The target is a YcfA-like protein from Bacillota.

Target sequence: MGKFEKLLKRFNQHPVPLDISYQEAARLLLVIGCSMRKRSGSHRVFTYLGYSKLIVLMENENLRPYQVQDIKDLLKYIGIKAR

Starting minibinder sequence: EKSLKEYRVELFYLLDEVIDEEDPKKIRKFLKKMEKLMKKMSKKDIEEIANSAVNALEELLSGKKLRILRKVFKEILKTGKAEEVFKKYIKELQ

Co-folded model of the target and the binder:
């Protein structure tokens, strides 16, 4: 099982994880094909072609629960899951 | 015929198989799988997939471990000659 598939399992933990770092999440988003754009301060905005919702993360901060859910929603849209 | 989205999903799984590997045999296997996948793509899709791969590889911070993969995709983007580039690097890793 690859590094990113292990990370996908962490996204699906119950209760929701509080320890997913920005770096881990950003790498996952880029590997699945998102584009990243820097905004003011530490805001990092990720987009995926054909997907309507922006994913906003804060550089150097662990993901908040709503950000975990936003990424899970994108993964469902794309069809990527731990095999 | 796969869509660009489906090709990105394939790229994800292929990258995940190789990203923590330093084994030249596994890198060579990845390149063979990518060559086969890209033979089916339009020129435009090849550009998009190679660009996605470069972006992902630059963010992974294991530059020396994955240097050859980044180099392959950058050369594909520069030359537009995916098949020739794959064959070159697959041979180099024999």
């Amino acid at each position: 099982m690859g590094k990113f598939e292990k990370l996908l399992k962490r996204f699906n933990q119950h209760p929701v994880p509080l320890d997913i770092s920005y770096q881990e999440a950003a790498r996952l988003l880029l590997v699945i094909g998102c584009s990243m754009r820097k905004r003011s301060g530490s805001h990092r905005v990720f987009t995926y072609l054909g997907y309507s919702k922006l994913i906003v993360l804060m550089e150097n901060e662990n993901l908040r629960p709503y950000q975990v859910q936003d990424i899970k929603d994108l993964l469902k849209y794309i069809g990527i899951k731990a095999r | 015929e796969k869509s660009l989205k489906e090709y990105r999903v394939e790229l994800f799984y292929l990258l995940d198989e190789v990203i923590d590997e330093e084994d030249p045999k596994k890198i060579r296997k990845f390149l063979k799988k990518m060559e086969k996948l890209m033979k089916k793509m339009s020129k435009k899709d090849i550009e998009e997939i190679a660009n996605s791969a470069v972006n992902a590889l630059e963010e992974l911070l294991s530059g020396k471990k994955l240097r050859i993969l980044r180099k392959v995709f950058k050369e594909i983007l520069k030359t537009g000659k995916a098949e020739e580039v794959f064959k070159k690097y697959i041979k180099e890793l024999q």

Every structure and binding outcome described here is a computational prediction, and none has been measured in the laboratory.

## Candidate 1: L15E+D20P

L15E+D20P, in the binder's first helix, makes the modelled interaction much weaker than that of the starting design, which is the first template. There, Leu15 rests against the target's Val31 and Asp20 against its Lys3, whereas the candidate has no reliable placement on the target. Glutamate puts a charge beside a nonpolar side chain, and proline lacks the amide hydrogen that helical hydrogen bonding uses, so either edit could be responsible.

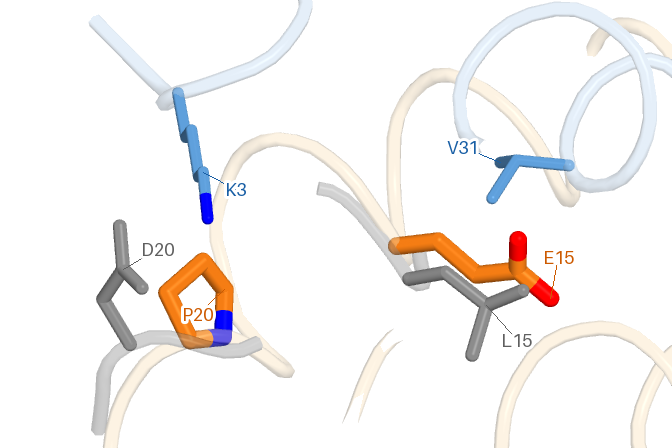
L15E+D20P is overlaid on the template's pose near target Lys3 and Val31, with old side chains in gray, new ones in orange and target residues in blue. The close-ups each come from a single predicted structure, whose polar contacts are dashed; some don't hold up in repeat predictions, and the text doesn't count them.

## Candidate 2: L4M+Y13F

L4M+Y13F, also in the first helix, is predicted to impair binding severely. The template's Leu4 has no lasting contact, but its Tyr13 lies against the target's Glu5 and Arg83 and hydrogen-bonds to the backbone of target Lys81. Phenylalanine keeps the ring and drops the hydroxyl. Losing that polar anchor may be why no dependable complex emerges, although the edits are not tested separately.

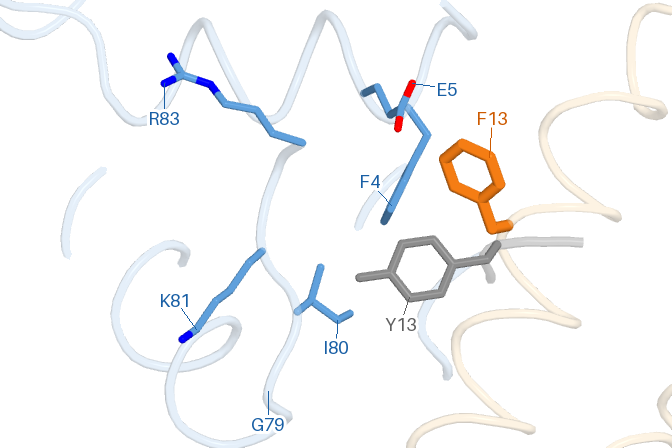
Y13F is shown with target Glu5, Lys81, Arg83 and their neighbours.

## Candidate 3: E17D+L61E

With E17D+L61E, predicted binding is weaker. Neither the binder's Glu17, in the first helix, nor its Leu61, in a loop, touches the target consistently in the template. One edit shortens an acid and the other turns a nonpolar residue acidic. The candidate's position on the target becomes uncertain, and the contacts do not explain why.

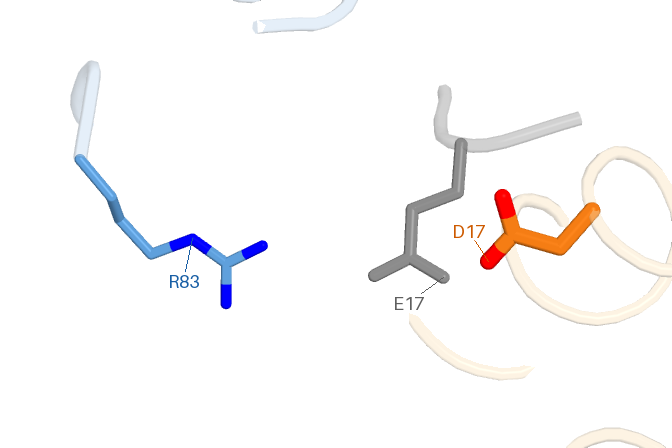
E17D is superimposed on the template's pose beside target Arg83.

## Candidate 4: Y13W+D20F

The modelled interaction gets far weaker with Y13W+D20F. Tryptophan is bulkier than the binder's Tyr13 and probably cannot reproduce its hydrogen bond to the target's Lys81 backbone. Phenylalanine at binder position 20 removes an acid from beside the target's positively charged Lys3. With no trustworthy bound structure, both explanations remain inferences.

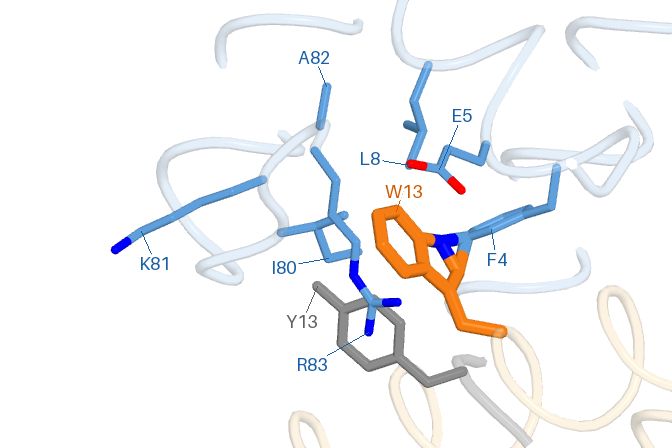
Y13W appears among target residues including Glu5, Ile80, Lys81 and Arg83.

## Candidate 5: A53Y+S62E

A53Y+S62E is predicted to improve binding, and this candidate becomes the template. In the binder's third helix, Ala53 has no regular partner, while the larger tyrosine just reaches the target's Val31. Nearby, binder Ala56 gains a contact with target Leu30. Loop position 62 makes no stable contact as either serine or glutamate here. Better coverage of the target's nonpolar helix surface is a plausible reason, but the gain belongs to the pair.

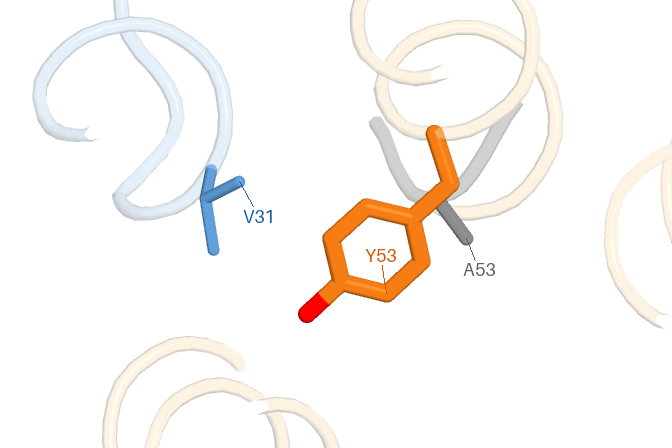
A53Y is shown next to target Val31.

## Candidate 6: R8V+I19Y+Y53T

Predicted binding is much weaker with R8V+I19Y+Y53T. In the template's first helix, Arg8 grazes the target's Ile32, Gly33 and Tyr48, and Ile19 sits against its Phe4; binder Tyr53 brushes target Val31. Valine and threonine are short, branched and less suited to helices, while tyrosine may crowd Phe4. The candidate cannot be placed reliably, leaving these possibilities unresolved.

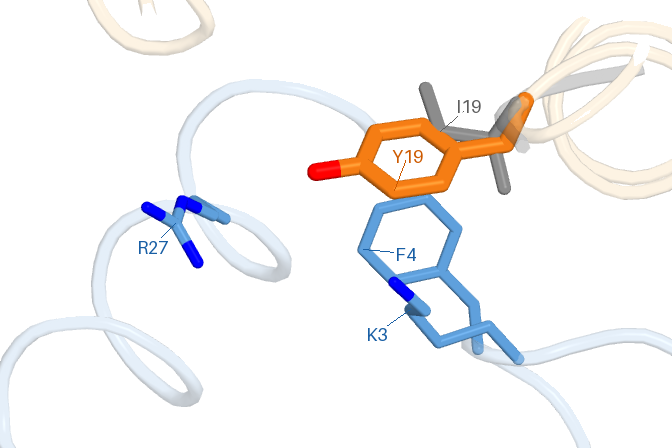
I19Y is drawn with target Lys3, Phe4 and Arg27.

## Candidate 7: P24I+S52T+A56D

P24I+S52T+A56D is predicted to diminish binding sharply. The binder's Pro24, in the second helix, and Ser52, in the third, have no persistent contacts in the template, but its Ala56 fits against the target's Leu30. Aspartate would bring bulk and charge to that nonpolar contact, which makes it the likeliest reason that no clear binding mode remains.

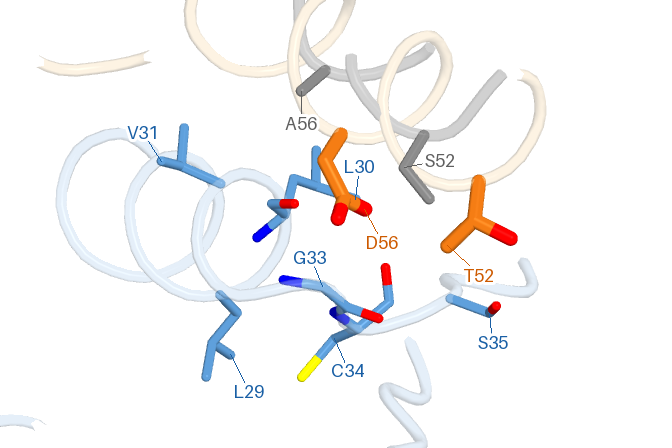
S52T+A56D is laid onto the template's pose near target Leu30, Val31, Cys34 and adjacent residues.

## Candidate 8: R8L+D20E

R8L+D20E leaves predicted binding essentially unchanged, and the template is retained. Leucine at binder position 8 skims the target's Ile32, Gly33 and Tyr48 just as arginine does. The binder's Asp20 forms salt bridges with target Lys3 and Arg27 in this template, whereas Glu20 only grazes Lys3. Binder Leu60 also loses its contact with Arg27. The salt bridges therefore seem dispensable, perhaps because water competes for the charges.

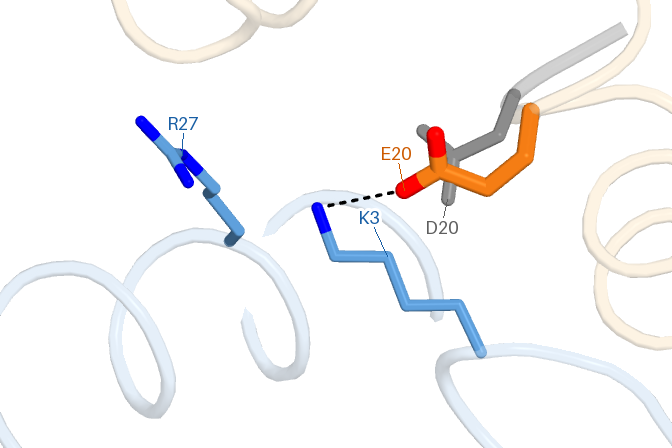
D20E is shown with target Lys3 and Arg27.

## Candidate 9: L15M+E59G

With L15M+E59G, the modelled interaction becomes far weaker. The template's Leu15 meets the target's Val31, and its loop residue Glu59 leans on target Leu30. Methionine is more flexible than leucine, while glycine removes a side chain and loosens the backbone. Both could disturb the fit around the same nonpolar patch, though the candidate gives no credible arrangement to inspect.

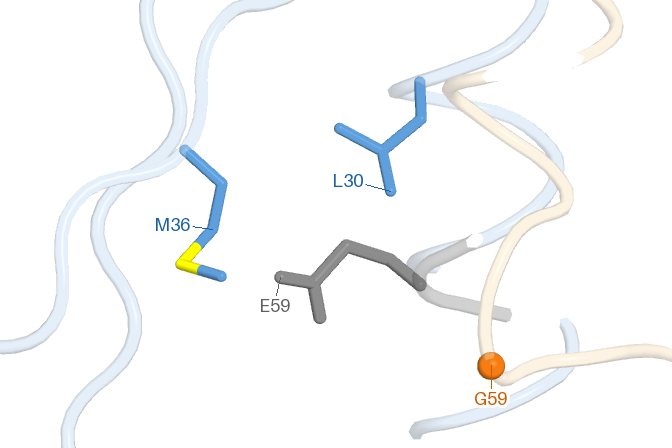
E59G appears beside target Leu30 and Met36.

## Candidate 10: Y53M+E59L

Predicted binding holds about level with Y53M+E59L, so neither edit is carried forward. The binder's Met53 gives up tyrosine's light touch on target Val31, Leu59 takes over glutamate's contact with target Leu30, and binder Arg8 settles against target Tyr48. This suggests that position 59 can serve without a charge, although opposing effects of the edits could cancel.

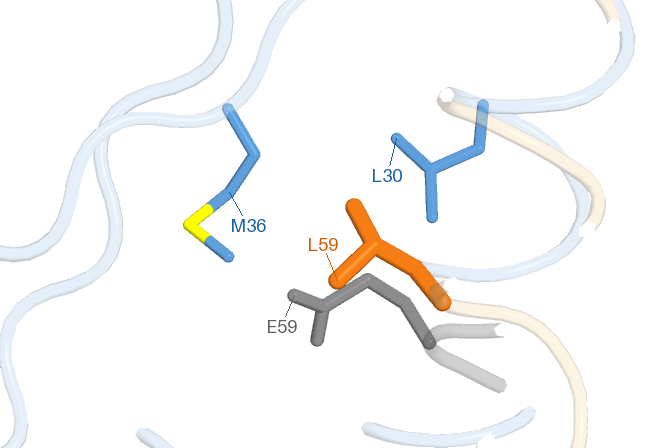
E59L is drawn alongside target Leu30 and Met36.

## Candidate 11: D20E+K81N

D20E+K81N is predicted to boost binding, and both edits enter the template. Binder position 20 trades its salt bridges with the target's Lys3 and Arg27 for simple packing against Lys3, while binder Ala56 adds a contact with target Val31. The binder's loop position 81 has no consistent partner before or after. Since D20E brings no net gain alongside R8L, its companion edit appears to matter, but the contacts explain little of the difference.

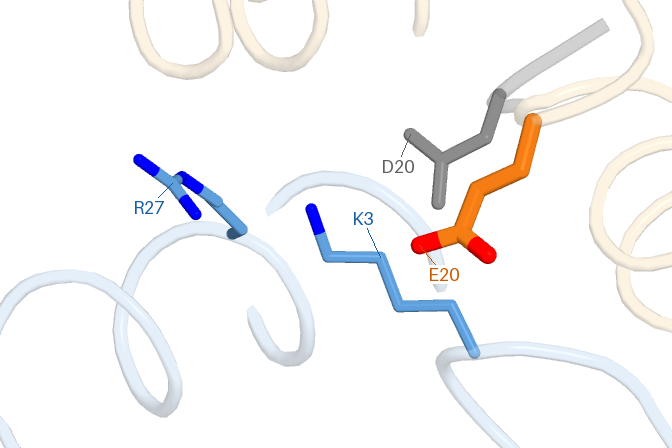
D20E is pictured near target Lys3 and Arg27.

## Candidate 12: I19V+A56S+E59D

I19V+A56S+E59D weakens the modelled interaction greatly. Each edit alters a contact with a nonpolar target residue: binder Ile19 with Phe4, binder Ala56 with Leu30 and Val31, and binder Glu59 with Leu30. Valine and aspartate shorten the reach, and serine adds a hydroxyl where it may lack a partner. The candidate has no well-defined docking position, suggesting that even conservative substitutions can be costly along this surface.

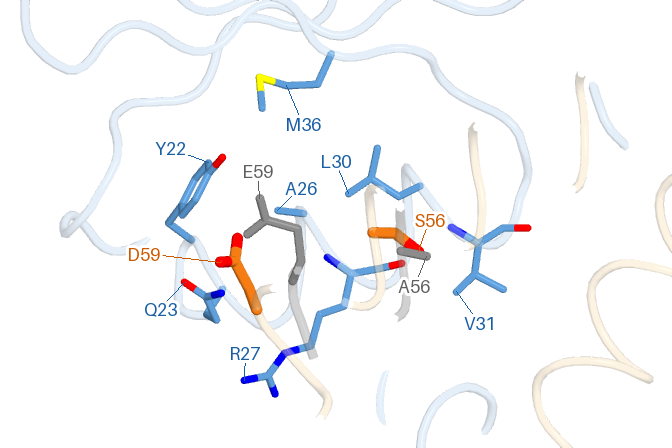
A56S+E59D is overlaid on the template's pose, with target Arg27, Leu30, Val31 and Met36 among the residues drawn.

## Candidate 13: D45E+N55M+L60R

The modelled interaction gets stronger with D45E+N55M+L60R, which becomes the template. In the binder's third helix, Glu45 reaches the target's Leu49, which the shorter aspartate does not steadily touch. Binder Met55 lies against target Leu30 and Met36, where asparagine only brushes Leu30. A flexible, nonpolar side chain suits those partners and may supply much of the gain.

The interface also shifts elsewhere. The binder's loop residue Arg60 loses leucine's contact with target Arg27, and binder Ala56 and Glu59 release target Val31 and Leu30, respectively. Binder Asp16 takes over packing against target Lys3 from Glu20, which now touches target Gly2 and hydrogen-bonds to the Lys3 backbone.

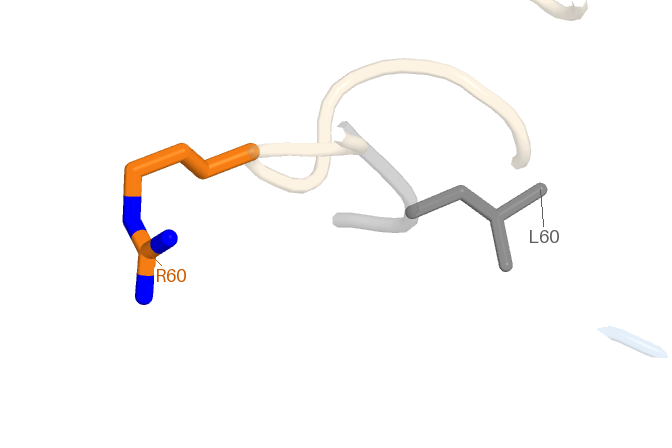
L60R is shown with the old binder laid onto the new pose and no target residue close enough to draw.

## Candidate 14: E21S

Predicted binding is stronger with E21S, and the edit joins the template. Position 21, at the end of the binder's first helix, has no sustained target contact as either residue, so the effect appears indirect. Binder Glu17 gains a salt bridge with target Arg83. Meanwhile, binder Val9 leaves target Ile80, and target Lys3 loses its packing with Asp16 and its backbone hydrogen bond with Glu20. Removing a charge from this acidic stretch of the binder may ease local repulsion.

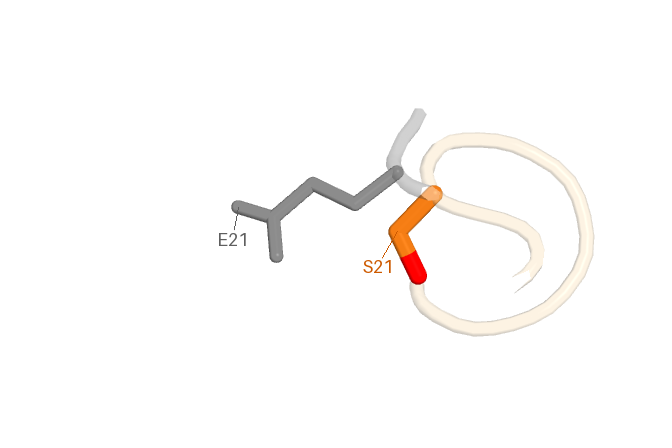
E21S is shown with no target residue near enough to be included.

## Candidate 15: Y13D+Y53E+E58S

Y13D+Y53E+E58S is predicted to impair binding heavily. The template's Tyr13 engages the target's Glu5, Lys81 and Arg83, and its Tyr53 now rests on target Val31; its loop residue Glu58 has no regular contact. Aspartate replaces a ring with a like charge near Glu5, and glutamate presents a charge to Val31. Either mismatch could explain why the binder no longer finds a convincing position.

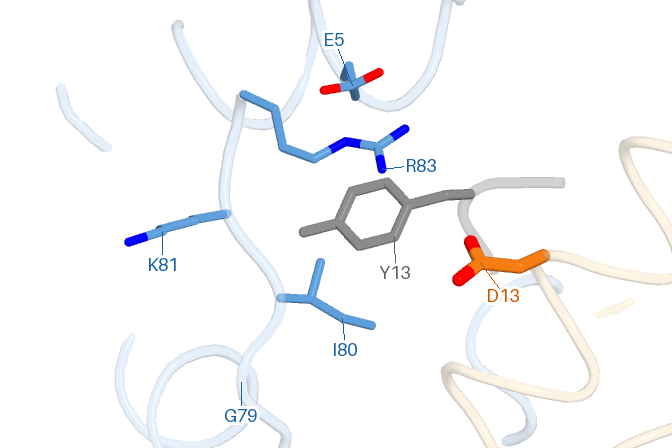
Y13D is superimposed on the template's pose near target Glu5, Ile80, Lys81 and Arg83.

## Candidate 16: F12M+Y53R

With F12M+Y53R, predicted binding is far weaker. Phe12, in the binder's first helix, occupies a hydrophobic pocket formed by the target's Phe4, Leu8, Leu28, Val31, Ile32 and Ile80. Methionine probably fills it less well than a broad, rigid ring, and arginine at binder position 53 brings a charge toward Val31. The resulting complex is too uncertain to show either effect.

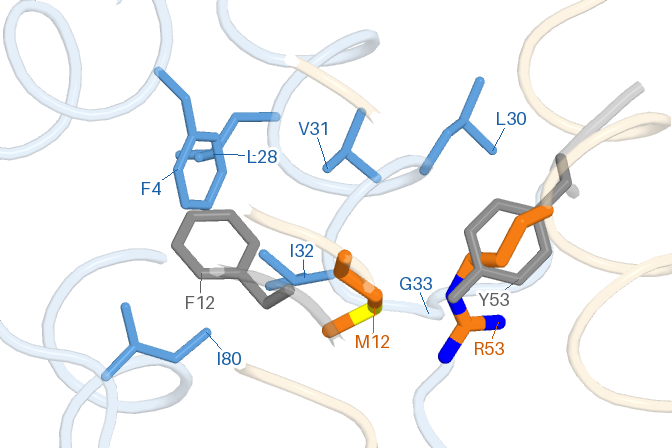
F12M+Y53R appears with target residues including Phe4, Leu28, Val31, Ile32 and Ile80.

## Candidate 17: M55N+K88R

M55N+K88R is predicted to diminish binding greatly. The binder's Asn55 only grazes the target's Leu30 and loses methionine's contact with target Met36, while position 88, in the fifth helix, has no lasting contact either way. Salt bridges from binder Glu17 to target Arg83 and from binder Glu62 to target Arg27 also disappear. Binder Val9 regains target Ile80, and binder Tyr53 hydrogen-bonds to the target's Val31 backbone, without making up the loss. Together with candidate 13, this points to Met55, although neither candidate isolates it.

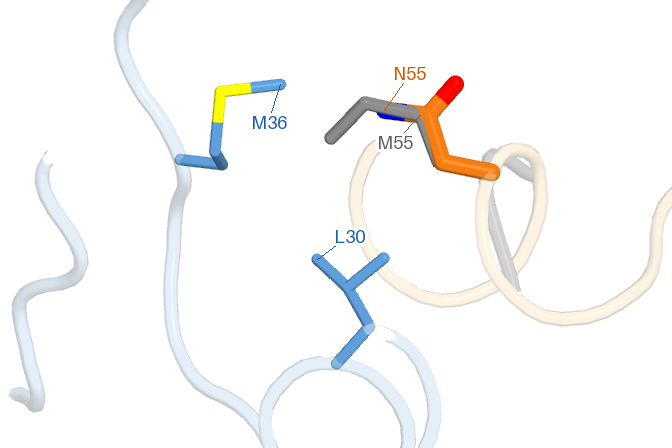
M55N is shown with target Leu30 and Met36.

## What the target favors

The best design is candidate 14, whose predicted binding is much stronger than that of the starting design. It carries D20E+E21S+D45E+A53Y+N55M+L60R+S62E+K81N.

Final sequence: EKSLKEYRVELFYLLDEVIESEDPKKIRKFLKKMEKLMKKMSKKEIEEIANSYVMALEERLEGKKLRILRKVFKEILKTGNAEEVFKKYIKELQ

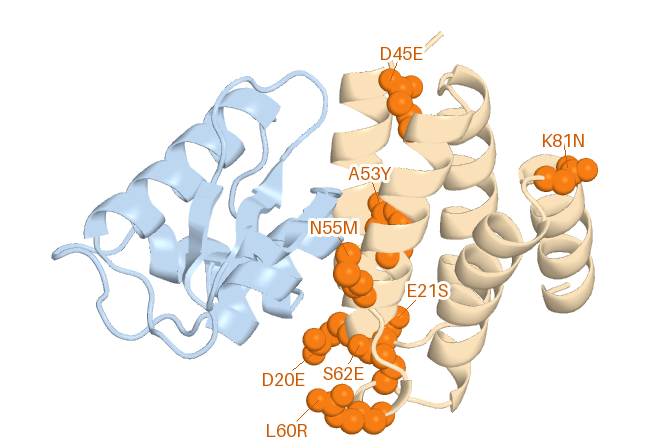
The final complex has the target in pale blue and the binder in pale orange, with side chains that differ from the start as orange spheres.

The predictions favor a first helix with a nonpolar centre: an aromatic Phe12 in the target's hydrophobic pocket, and aliphatic Leu15 and Ile19 against target Val31 and Phe4. Polar groups around it engage the target's backbone, with binder Lys5 bonding to Tyr77, Arg8 to Gly33, Tyr13 to Lys81, and Asp16 to Lys3, Phe4 and Glu5. Lys5 and Asp16 are never edited, so their importance is inferred from structure alone. At binder position 21, serine is preferred to glutamate.

Along the third helix, the favored binder extends its nonpolar coverage, with Tyr53 on target Val31, Met55 on target Leu30 and Met36, and a small Ala56 against Leu30. Its Glu45 reaches target Leu49, and its Glu17, Glu48 and Glu62 pair with the target's Arg83, Arg37 and Arg27, respectively.

The warnings come from combined edits and are correspondingly less certain. The predictions disfavor replacing the binder's Phe12 or Tyr13, resizing Ile19, putting proline in the first helix or glycine at position 59, and placing charged or small polar side chains at positions 15, 53, 55 and 56, which face the target's Leu30 and Val31.